# Minibinder mutations against a polymerase nucleotidyl transferase domain

The target was a polymerase nucleotidyl transferase domain-containing protein from the PVC group.

Target sequence: MLENLPAPLLPHADALRQCLEAFDRVMPVQAVYLFGSYARGDARPDSDVDLCIVSEGAERQLEAAARLRHVMWDIWPRPSFTLVPIAPGRLAEKKSCGDHFFKTVLEEGIRLASKN

Starting minibinder sequence: MREKLKKRLQAAIDHLEKIESNGEPLTEEDIKLVIFLANVVKENPEEVSKLGMYTLLPFTVSVAIDLYREQNGTSGSEEEIVKEVEQ

The predicted pose of the binder on its target:
């Protein structure tokens, strides 16, 4: 269910899909946003793919990031992903407050996947 | 030198992850660590990017500031908390 994937990432679509399926097995994945250099269109070949993972299971964000990194350990080949999990309620709070990091995520974000 | 900095930054991130995971309170030393990380990102963006931490560090700082606000029952802005660093 990947949408809007930028051309540089098309060769990695299958690996990304496998990662999202693996993530969904350990916590509900409600939406995935691409941000950072690939979303801006200025990525280099060695750039990380920055992914915001919207999940009810991500209340403890650093712990959730570690869990998600673990489940994609052996999914290769792919570029390096940086995972930014966040619960839907907390993301809504970031939209209304002045968090500089999440302001950037929201401004750049390209929705790659969602569930309804 | 770059390898030492990367190890120090990763250790700080791992420490904050453990605090979050265990629901432990941030100590004065932990708050100084968060301020240190925020300053590293602000003052050295190219070095942070070369370490592969351009997204990871700001994300970690954002989470740590949320933990601080929740612990202290405060509404202090992220900018106010970070600006205390120069003190």
């Amino acid at each position: 269910m990947l949408e809007n994937l930028p051309a540089p990432l098309l060769p990695h679509a299958d690996a990304l899909r496998q990662c999202l399926e693996a993530f969904d097995r350990v916590m509900p994945v409600q939406a995935v946003y691409l941000f950072g250099s690939y979303a801006r269109g200025d990525a280099r070949p060695d750039s990380d793919v920055d992914l915001c993972i919207v999940s009810e299971g991500a209340e403890r964000q650093l712990e959730a990031a570690a869990r998600l990194r673990h489940v994609m350990w052996d999914i290769w080949p792919r570029p390096s992903f940086t995972l930014v999990p966040i619960a839907p309620g907390r993301l809504a709070e970031k939209k209304s407050c002045g968090d500089h990091f999440f302001k950037t995520v929201l401004e750049e974000g390209i929705r790659l996947a969602s569930k309804n | 030198m770059r390898e030492k900095l990367k190890k120090r930054l990763q250790a700080a991130i791992d420490h904050l992850e453990k605090i979050e995971s265990n629901g432990e309170p941030l100590t004065e030393e932990d708050i100084k660590l968060v301020i240190f990380l925020a300053n590293v990102v602000k003052e050295n963006p190219e070095e942070v990017s070369k370490l592969g931490m351009y997204t990871l560090l700001p994300f970690t700082v954002s989470v740590a500031i949320d933990l601080y606000r929740e612990q202290n029952g405060t509404s202090g802005s992220e900018e106010e908390i970070v600006k205390e660093v120069e003190q």

However plausible they seem, all structures and binding effects here were computed, not measured.

## Mutant 1

The combination p.Phe59Leu/p.Ser62Thr/p.Glu70Asp/p.Glu78Thr gave a large predicted loss against the starting design, which remained the reference. On binder helix 4, Phe59 had packed against target Gln61, Leu62, Val84, Pro85, Phe101 and Phe102; the smaller leucine kept only Leu62 and Val84. Binder Thr62 lacked serine's hydrogen bond to target Asp99. Either change could have outweighed removing binder Glu78's negative charge from near Asp99, while binder Asp70 preserved a salt bridge to target Arg90.

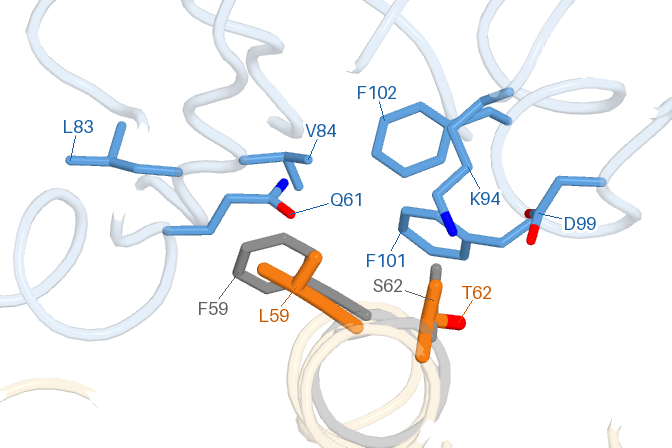
Mutations p.Phe59Leu/p.Ser62Thr near target Val84, Asp99 and Phe101, with old side chains gray, new ones orange and target residues blue. These views use one predicted model apiece and draw its polar contacts as dashes; the discussion ignores those that don't recur across predictions.

## Mutant 2

Alone, p.Ser62Asn produced a predicted gain and became the reference. Serine had hydrogen-bonded to target Asp99 and packed against Phe101; asparagine bonded to both Lys94 and Asp99 and leaned on Phe102. Its amide can accept and donate hydrogen bonds at once, which probably suited this oppositely charged pair. Binder Thr60 also gained contact with target Leu62, and binder Asp66 no longer crowded target Asp99.

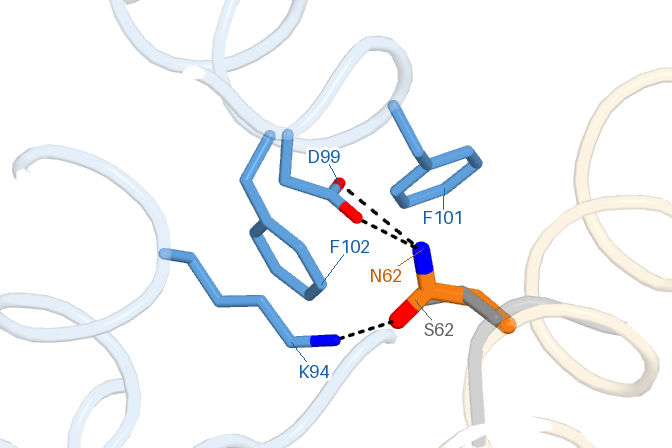
Mutation p.Ser62Asn with target Lys94, Asp99, Phe101 and Phe102.

## Mutant 3

With p.Leu56Gln, predicted binding was essentially unchanged, and the reference stayed. Both side chains at this helix 4 position only grazed target Thr82, so leucine apparently had little hydrophobic contact to lose.

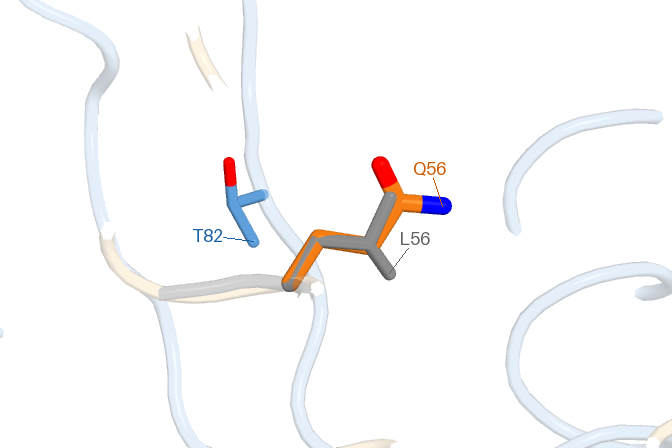
Mutation p.Leu56Gln beside target Thr82.

## Mutant 4

Mutation p.Pro58Gln was predicted to be neutral and was not retained. Glutamine took over proline's packing against target Phe101, although neighbouring binder Phe59 lost touch with target Phe102. The proline ring therefore seemed dispensable in helix 4.

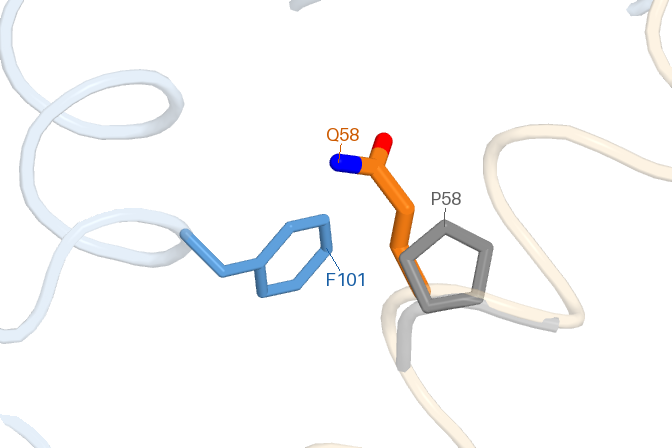
Mutation p.Pro58Gln beside target Phe101.

## Mutant 5

Neither a predicted gain nor a loss followed p.Leu37Met, so the reference stood. This exchange of similar hydrophobic residues lay on binder helix 2, where neither made lasting contact with the target.

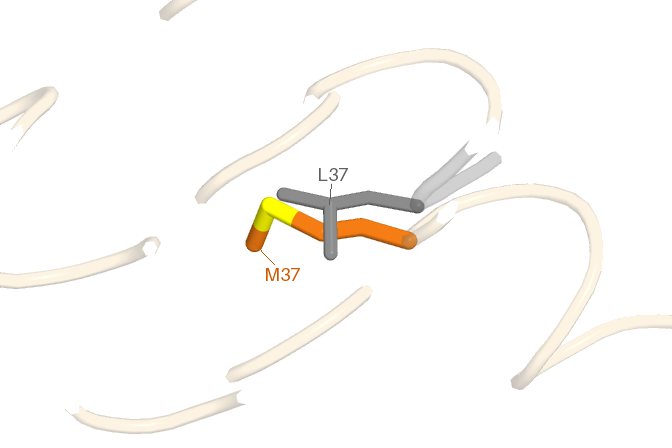
Mutation p.Leu37Met, with no target residue close enough to draw.

## Mutant 6

A large predicted loss followed p.Glu17Ser/p.Asn62Gln/p.Val63Lys, and the mutant was discarded. It could not be placed reliably on the target, so its contacts were unknown. In the reference, binder Glu17 (helix 1) and Val63 (helix 4) both rested on target Leu62. Lysine may have fitted that hydrophobic surface badly, and glutamine may have been too long for asparagine's hydrogen bonds.

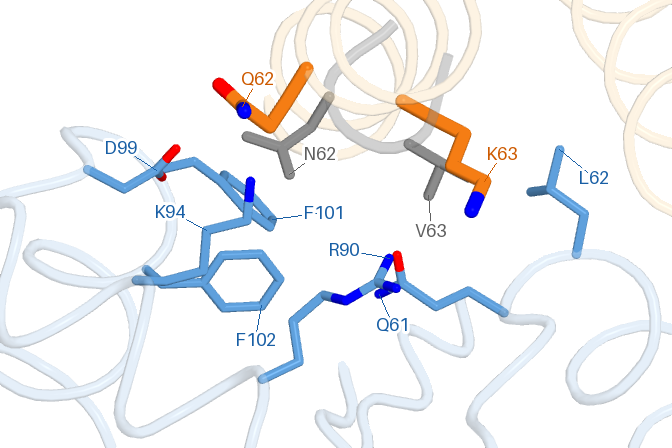
Mutations p.Asn62Gln/p.Val63Lys near target Gln61, Leu62, Lys94 and Asp99.

## Mutant 7

Mutant p.Glu20Arg/p.Phe59Ile/p.Val63Glu was dropped after a large predicted loss. Its binding position was again uncertain. On binder helix 1, Glu20 had accepted hydrogen bonds from the backbone of target Gln61, Leu62 and Glu63, a role arginine's side chain cannot fill. Removing the aromatic ring at binder position 59 and charging position 63 could also have disrupted packing around target Leu62.

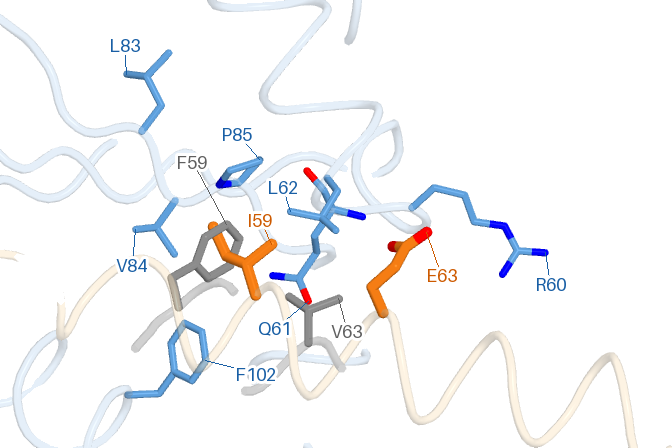
Mutations p.Phe59Ile/p.Val63Glu near target Gln61, Leu62, Val84 and Phe102.

## Mutant 8

Introducing aromatic rings through p.Glu17Phe/p.Ser21Phe/p.Asn62Tyr caused a large predicted loss, leaving the reference in place. Binder Phe17 reached beyond target Leu62 to Glu63 and Ala66, and binder Tyr62 packed broadly and hydrogen-bonded to target Gln61. However, the side-chain hydrogen bonds from binder position 21 to target Glu63, and from position 62 to target Lys94 and Asp99, disappeared. Binder Thr55, Phe59 and Thr60 also lost some packing. Bulk appeared to be a poor substitute for well-placed polar groups.

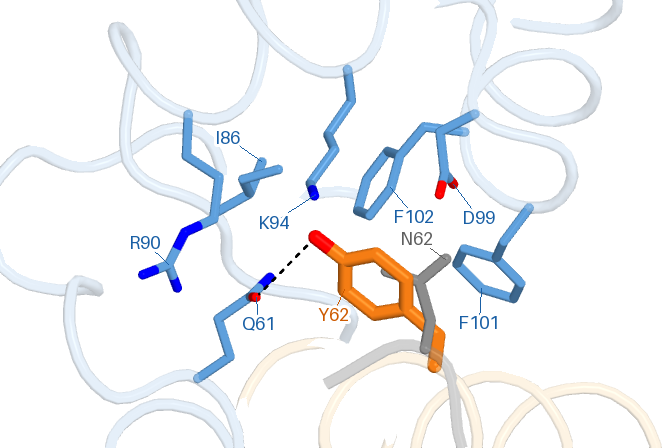
Mutation p.Asn62Tyr among target Gln61, Lys94, Asp99, Phe101 and Phe102.

## Mutant 9

For p.Glu17Arg/p.Glu20Lys/p.Phe59Ser, the result was a large predicted loss, and the reference was kept. No dependable arrangement of the complex emerged. Serine was presumably too small to cover the target's hydrophobic patch, while the charge reversals removed binder Glu20's hydrogen-bond acceptor and may have brought repulsion from target Arg60 and Arg69.

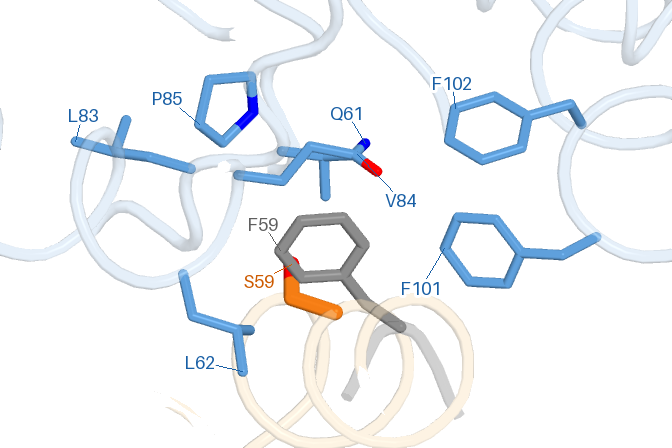
Mutation p.Phe59Ser, overlaid on the reference pose, near target Leu62, Val84, Phe101 and Phe102.

## Mutant 10

Predicted binding held level with p.Glu20Asp/p.Arg69Glu/p.Glu70Gln, which was not adopted. Binder Asp20, shorter but still a carboxylate, kept the hydrogen bonds to the target backbone. On helix 4, binder Glu69 removed a positive charge from near target Lys94, but binder Gln70 gave up the salt bridge to target Arg90. Elsewhere, binder Glu17 paired with target Arg69, and binder Ser21 lost its hydrogen bond to target Glu63. These effects may have cancelled.

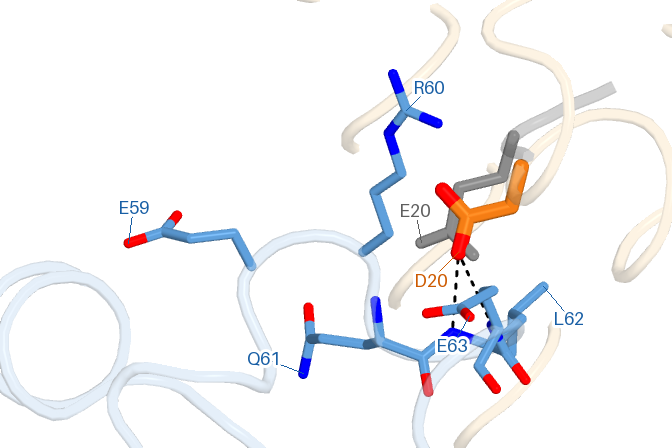
Mutation p.Glu20Asp beside target Arg60, Gln61, Leu62 and Glu63.

## Mutant 11

Mutant p.Met1Ser/p.Lys6Arg/p.Ile13Met delivered a predicted gain and became the reference, retaining binder Asn62. None of these positions, at the binder's amino terminus and in helix 1, touched the target steadily before or after. The contacts did not explain the gain, and no mutation could be credited individually.

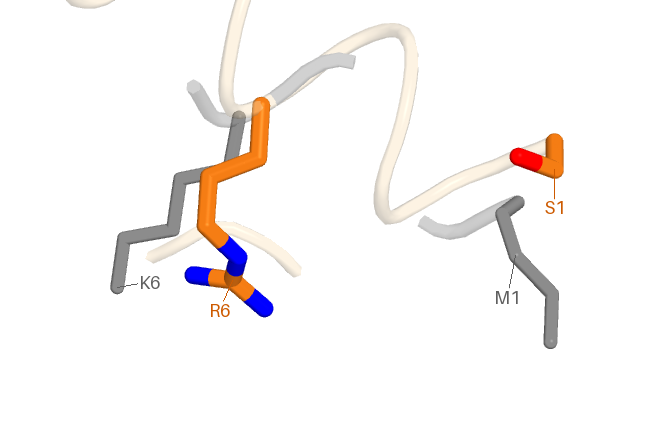
Mutations p.Met1Ser/p.Lys6Arg, with no target residue near enough to show.

## Mutant 12

The set p.Glu17Asp/p.Pro58Asn/p.Phe59Leu/p.Val63Ile brought a large predicted loss and was rejected. Binder positions 17, 58 and 63 kept their partners, but Leu59 no longer reached target Gln61, Pro85 or Phe102. Binder Ser21 lost its hydrogen bond to target Glu63, and binder Thr55 and Thr60 lost some packing. As in mutant 1, the missing ring was a likely cause, though not an isolated one.

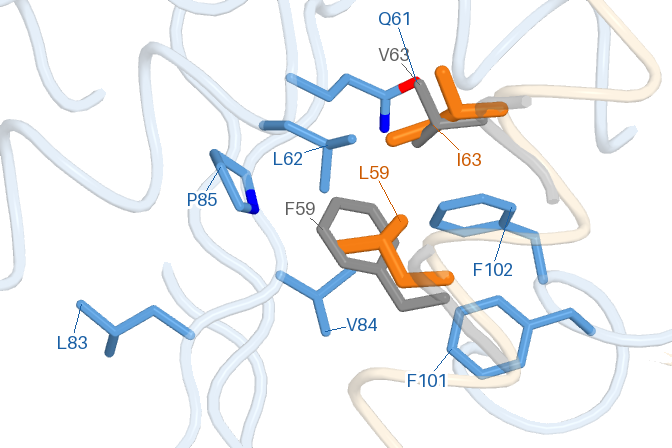
Mutations p.Phe59Leu/p.Val63Ile near target Leu62, Val84, Pro85 and Phe101.

## Mutant 13

With p.Leu16Asp/p.Pro58Asp/p.Phe59Tyr came a large predicted loss, so the reference stayed. The modelled placement was too uncertain to reveal contacts. Tyrosine kept a ring at binder position 59 but may have pushed its hydroxyl into a nonpolar site. The aspartates also put charges where binder Leu16 had brushed target Leu62 and binder Pro58 had met target Phe101, so tyrosine could not be blamed alone.

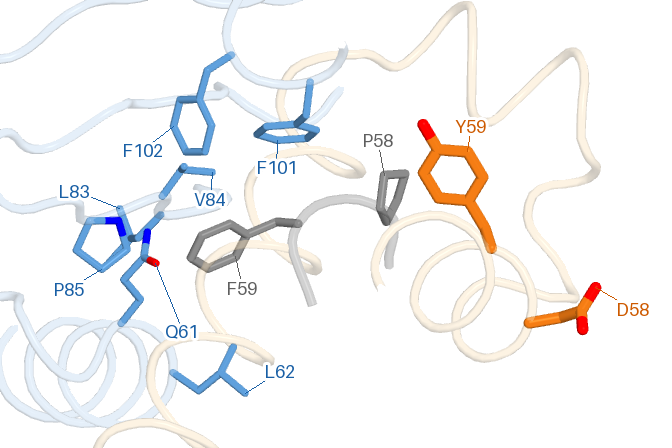
Mutations p.Pro58Asp/p.Phe59Tyr, superimposed on the reference pose, near target Val84, Phe101 and Phe102.

## Mutant 14

Mutant p.Leu16Lys/p.Glu17Arg/p.Glu70His showed a large predicted loss and was set aside. It had no trustworthy binding position despite retaining binder Glu20 and Phe59. The new positive charges on helix 1 may have been unwelcome near target Leu62 and Arg69, and histidine could not replace binder Glu70's salt bridge to target Arg90.

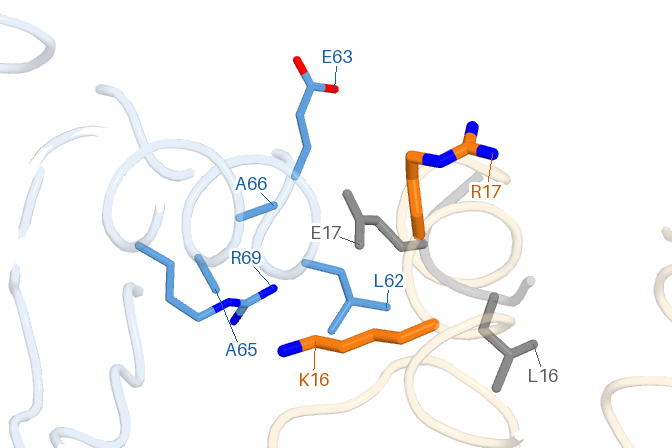
Mutations p.Leu16Lys/p.Glu17Arg, laid onto the reference pose, near target Leu62, Ala66 and Arg69.

## Mutant 15

A large predicted loss ruled out p.Glu17Ala/p.Glu20Arg/p.Leu56Lys. Binder Ala17 still packed against target Leu62, and binder Lys56 grazed target Thr82 as leucine had. Binder Arg20, however, lost glutamate's packing and backbone hydrogen bonds and lay near the like-charged target Arg90. That made the charge reversal the most plausible cause.

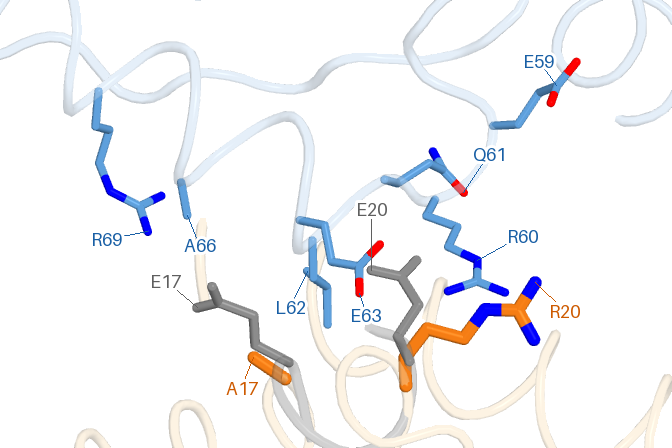
Mutations p.Glu17Ala/p.Glu20Arg near target Arg60, Gln61, Leu62 and Glu63.

## Mutant 16

The combination p.Glu17Asn/p.Glu20Asp/p.Gly23Glu/p.Val63Ile ended in a large predicted loss, and the reference stood. Binder Asn17 and Ile63 kept the existing packing partners, and Glu23, in the loop after helix 1, added a salt bridge to target Arg60. Yet binder Asp20 now bonded to the target backbone only at Leu62, and binder Ser21 lost its hydrogen bond to target Glu63. Since aspartate had kept the full backbone grip in mutant 10, its fit probably depended on the surrounding mutations.

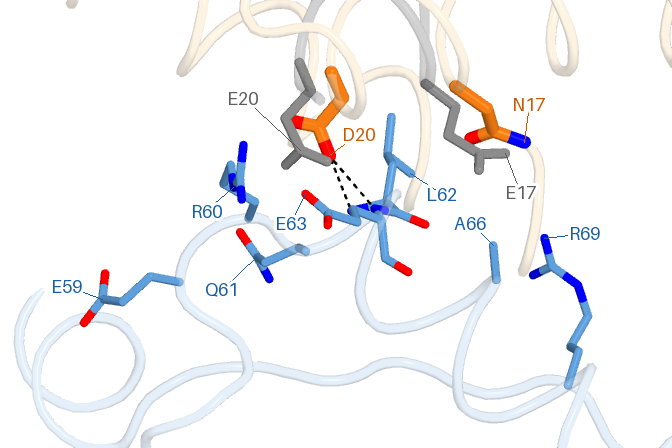
Mutations p.Glu17Asn/p.Glu20Asp near target Arg60, Leu62, Glu63 and Arg69.

## Mutant 17

Mutant p.Arg2Ser/p.Lys42Arg/p.Met53Leu/p.Leu56Gln yielded a predicted gain and became the reference. Binder positions 2 (helix 1), 42 (helix 2) and 53 (a loop) made no lasting target contact, while binder Gln56 brushed target Arg69 as well as Thr82. Binder Glu17 gained a salt bridge to target Arg69, and binder Ser21 packed against target Glu63. These contacts may have helped, but both had also appeared in neutral mutant 10, and p.Leu56Gln alone had been neutral, so the cause remained unclear.

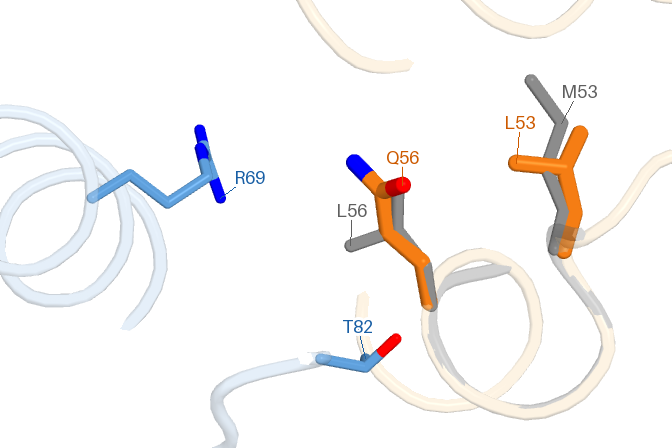
Mutations p.Met53Leu/p.Leu56Gln with target Arg69 and Thr82.

## The final design and the target's preferences

The best design was mutant 17, which carried forward the mutations of mutants 2 and 11. It showed a large predicted gain over the start and a confidently modelled interface.

Final sequence: SSEKLRKRLQAAMDHLEKIESNGEPLTEEDIKLVIFLANVVRENPEEVSKLGLYTQLPFTVNVAIDLYREQNGTSGSEEEIVKEVEQ

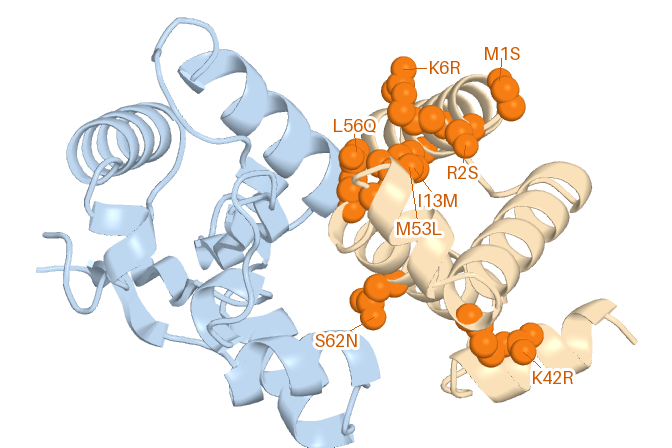
The whole final complex, with the target pale blue, the binder pale orange and side chains that differ from the start as orange spheres.

The predictions favored a hydrophobic centre on binder helix 4: phenylalanine at 59 against target Leu62, Val84, Pro85, Phe101 and Phe102, supported by valine at 63. On helix 1, they favored a carboxylate at 20, preferably glutamate, for the backbone of target Gln61 to Glu63, with serine at 21 for target Glu63 and glutamate at 17 for target Leu62 and Arg69. Every mutant altering binder position 17, 59 or 63 suffered a large predicted loss, although none changed that position alone.

The only gain traced to a single mutation came from asparagine at binder position 62, whose compact amide linked target Lys94 and Asp99. Binder Thr55, never varied, hydrogen-bonded to target Asp50, while acidic binder residues 66 and 70 complemented target Lys94 and Arg90. Binder positions 37, 56 and 58 tolerated some change.

Overall, the predictions favored preserving this close fit and avoiding positive charges at binder positions 17 and 20, smaller side chains at 59, charges at 63, and bulky rings in place of the hydrogen-bonding residues at 21 and 62.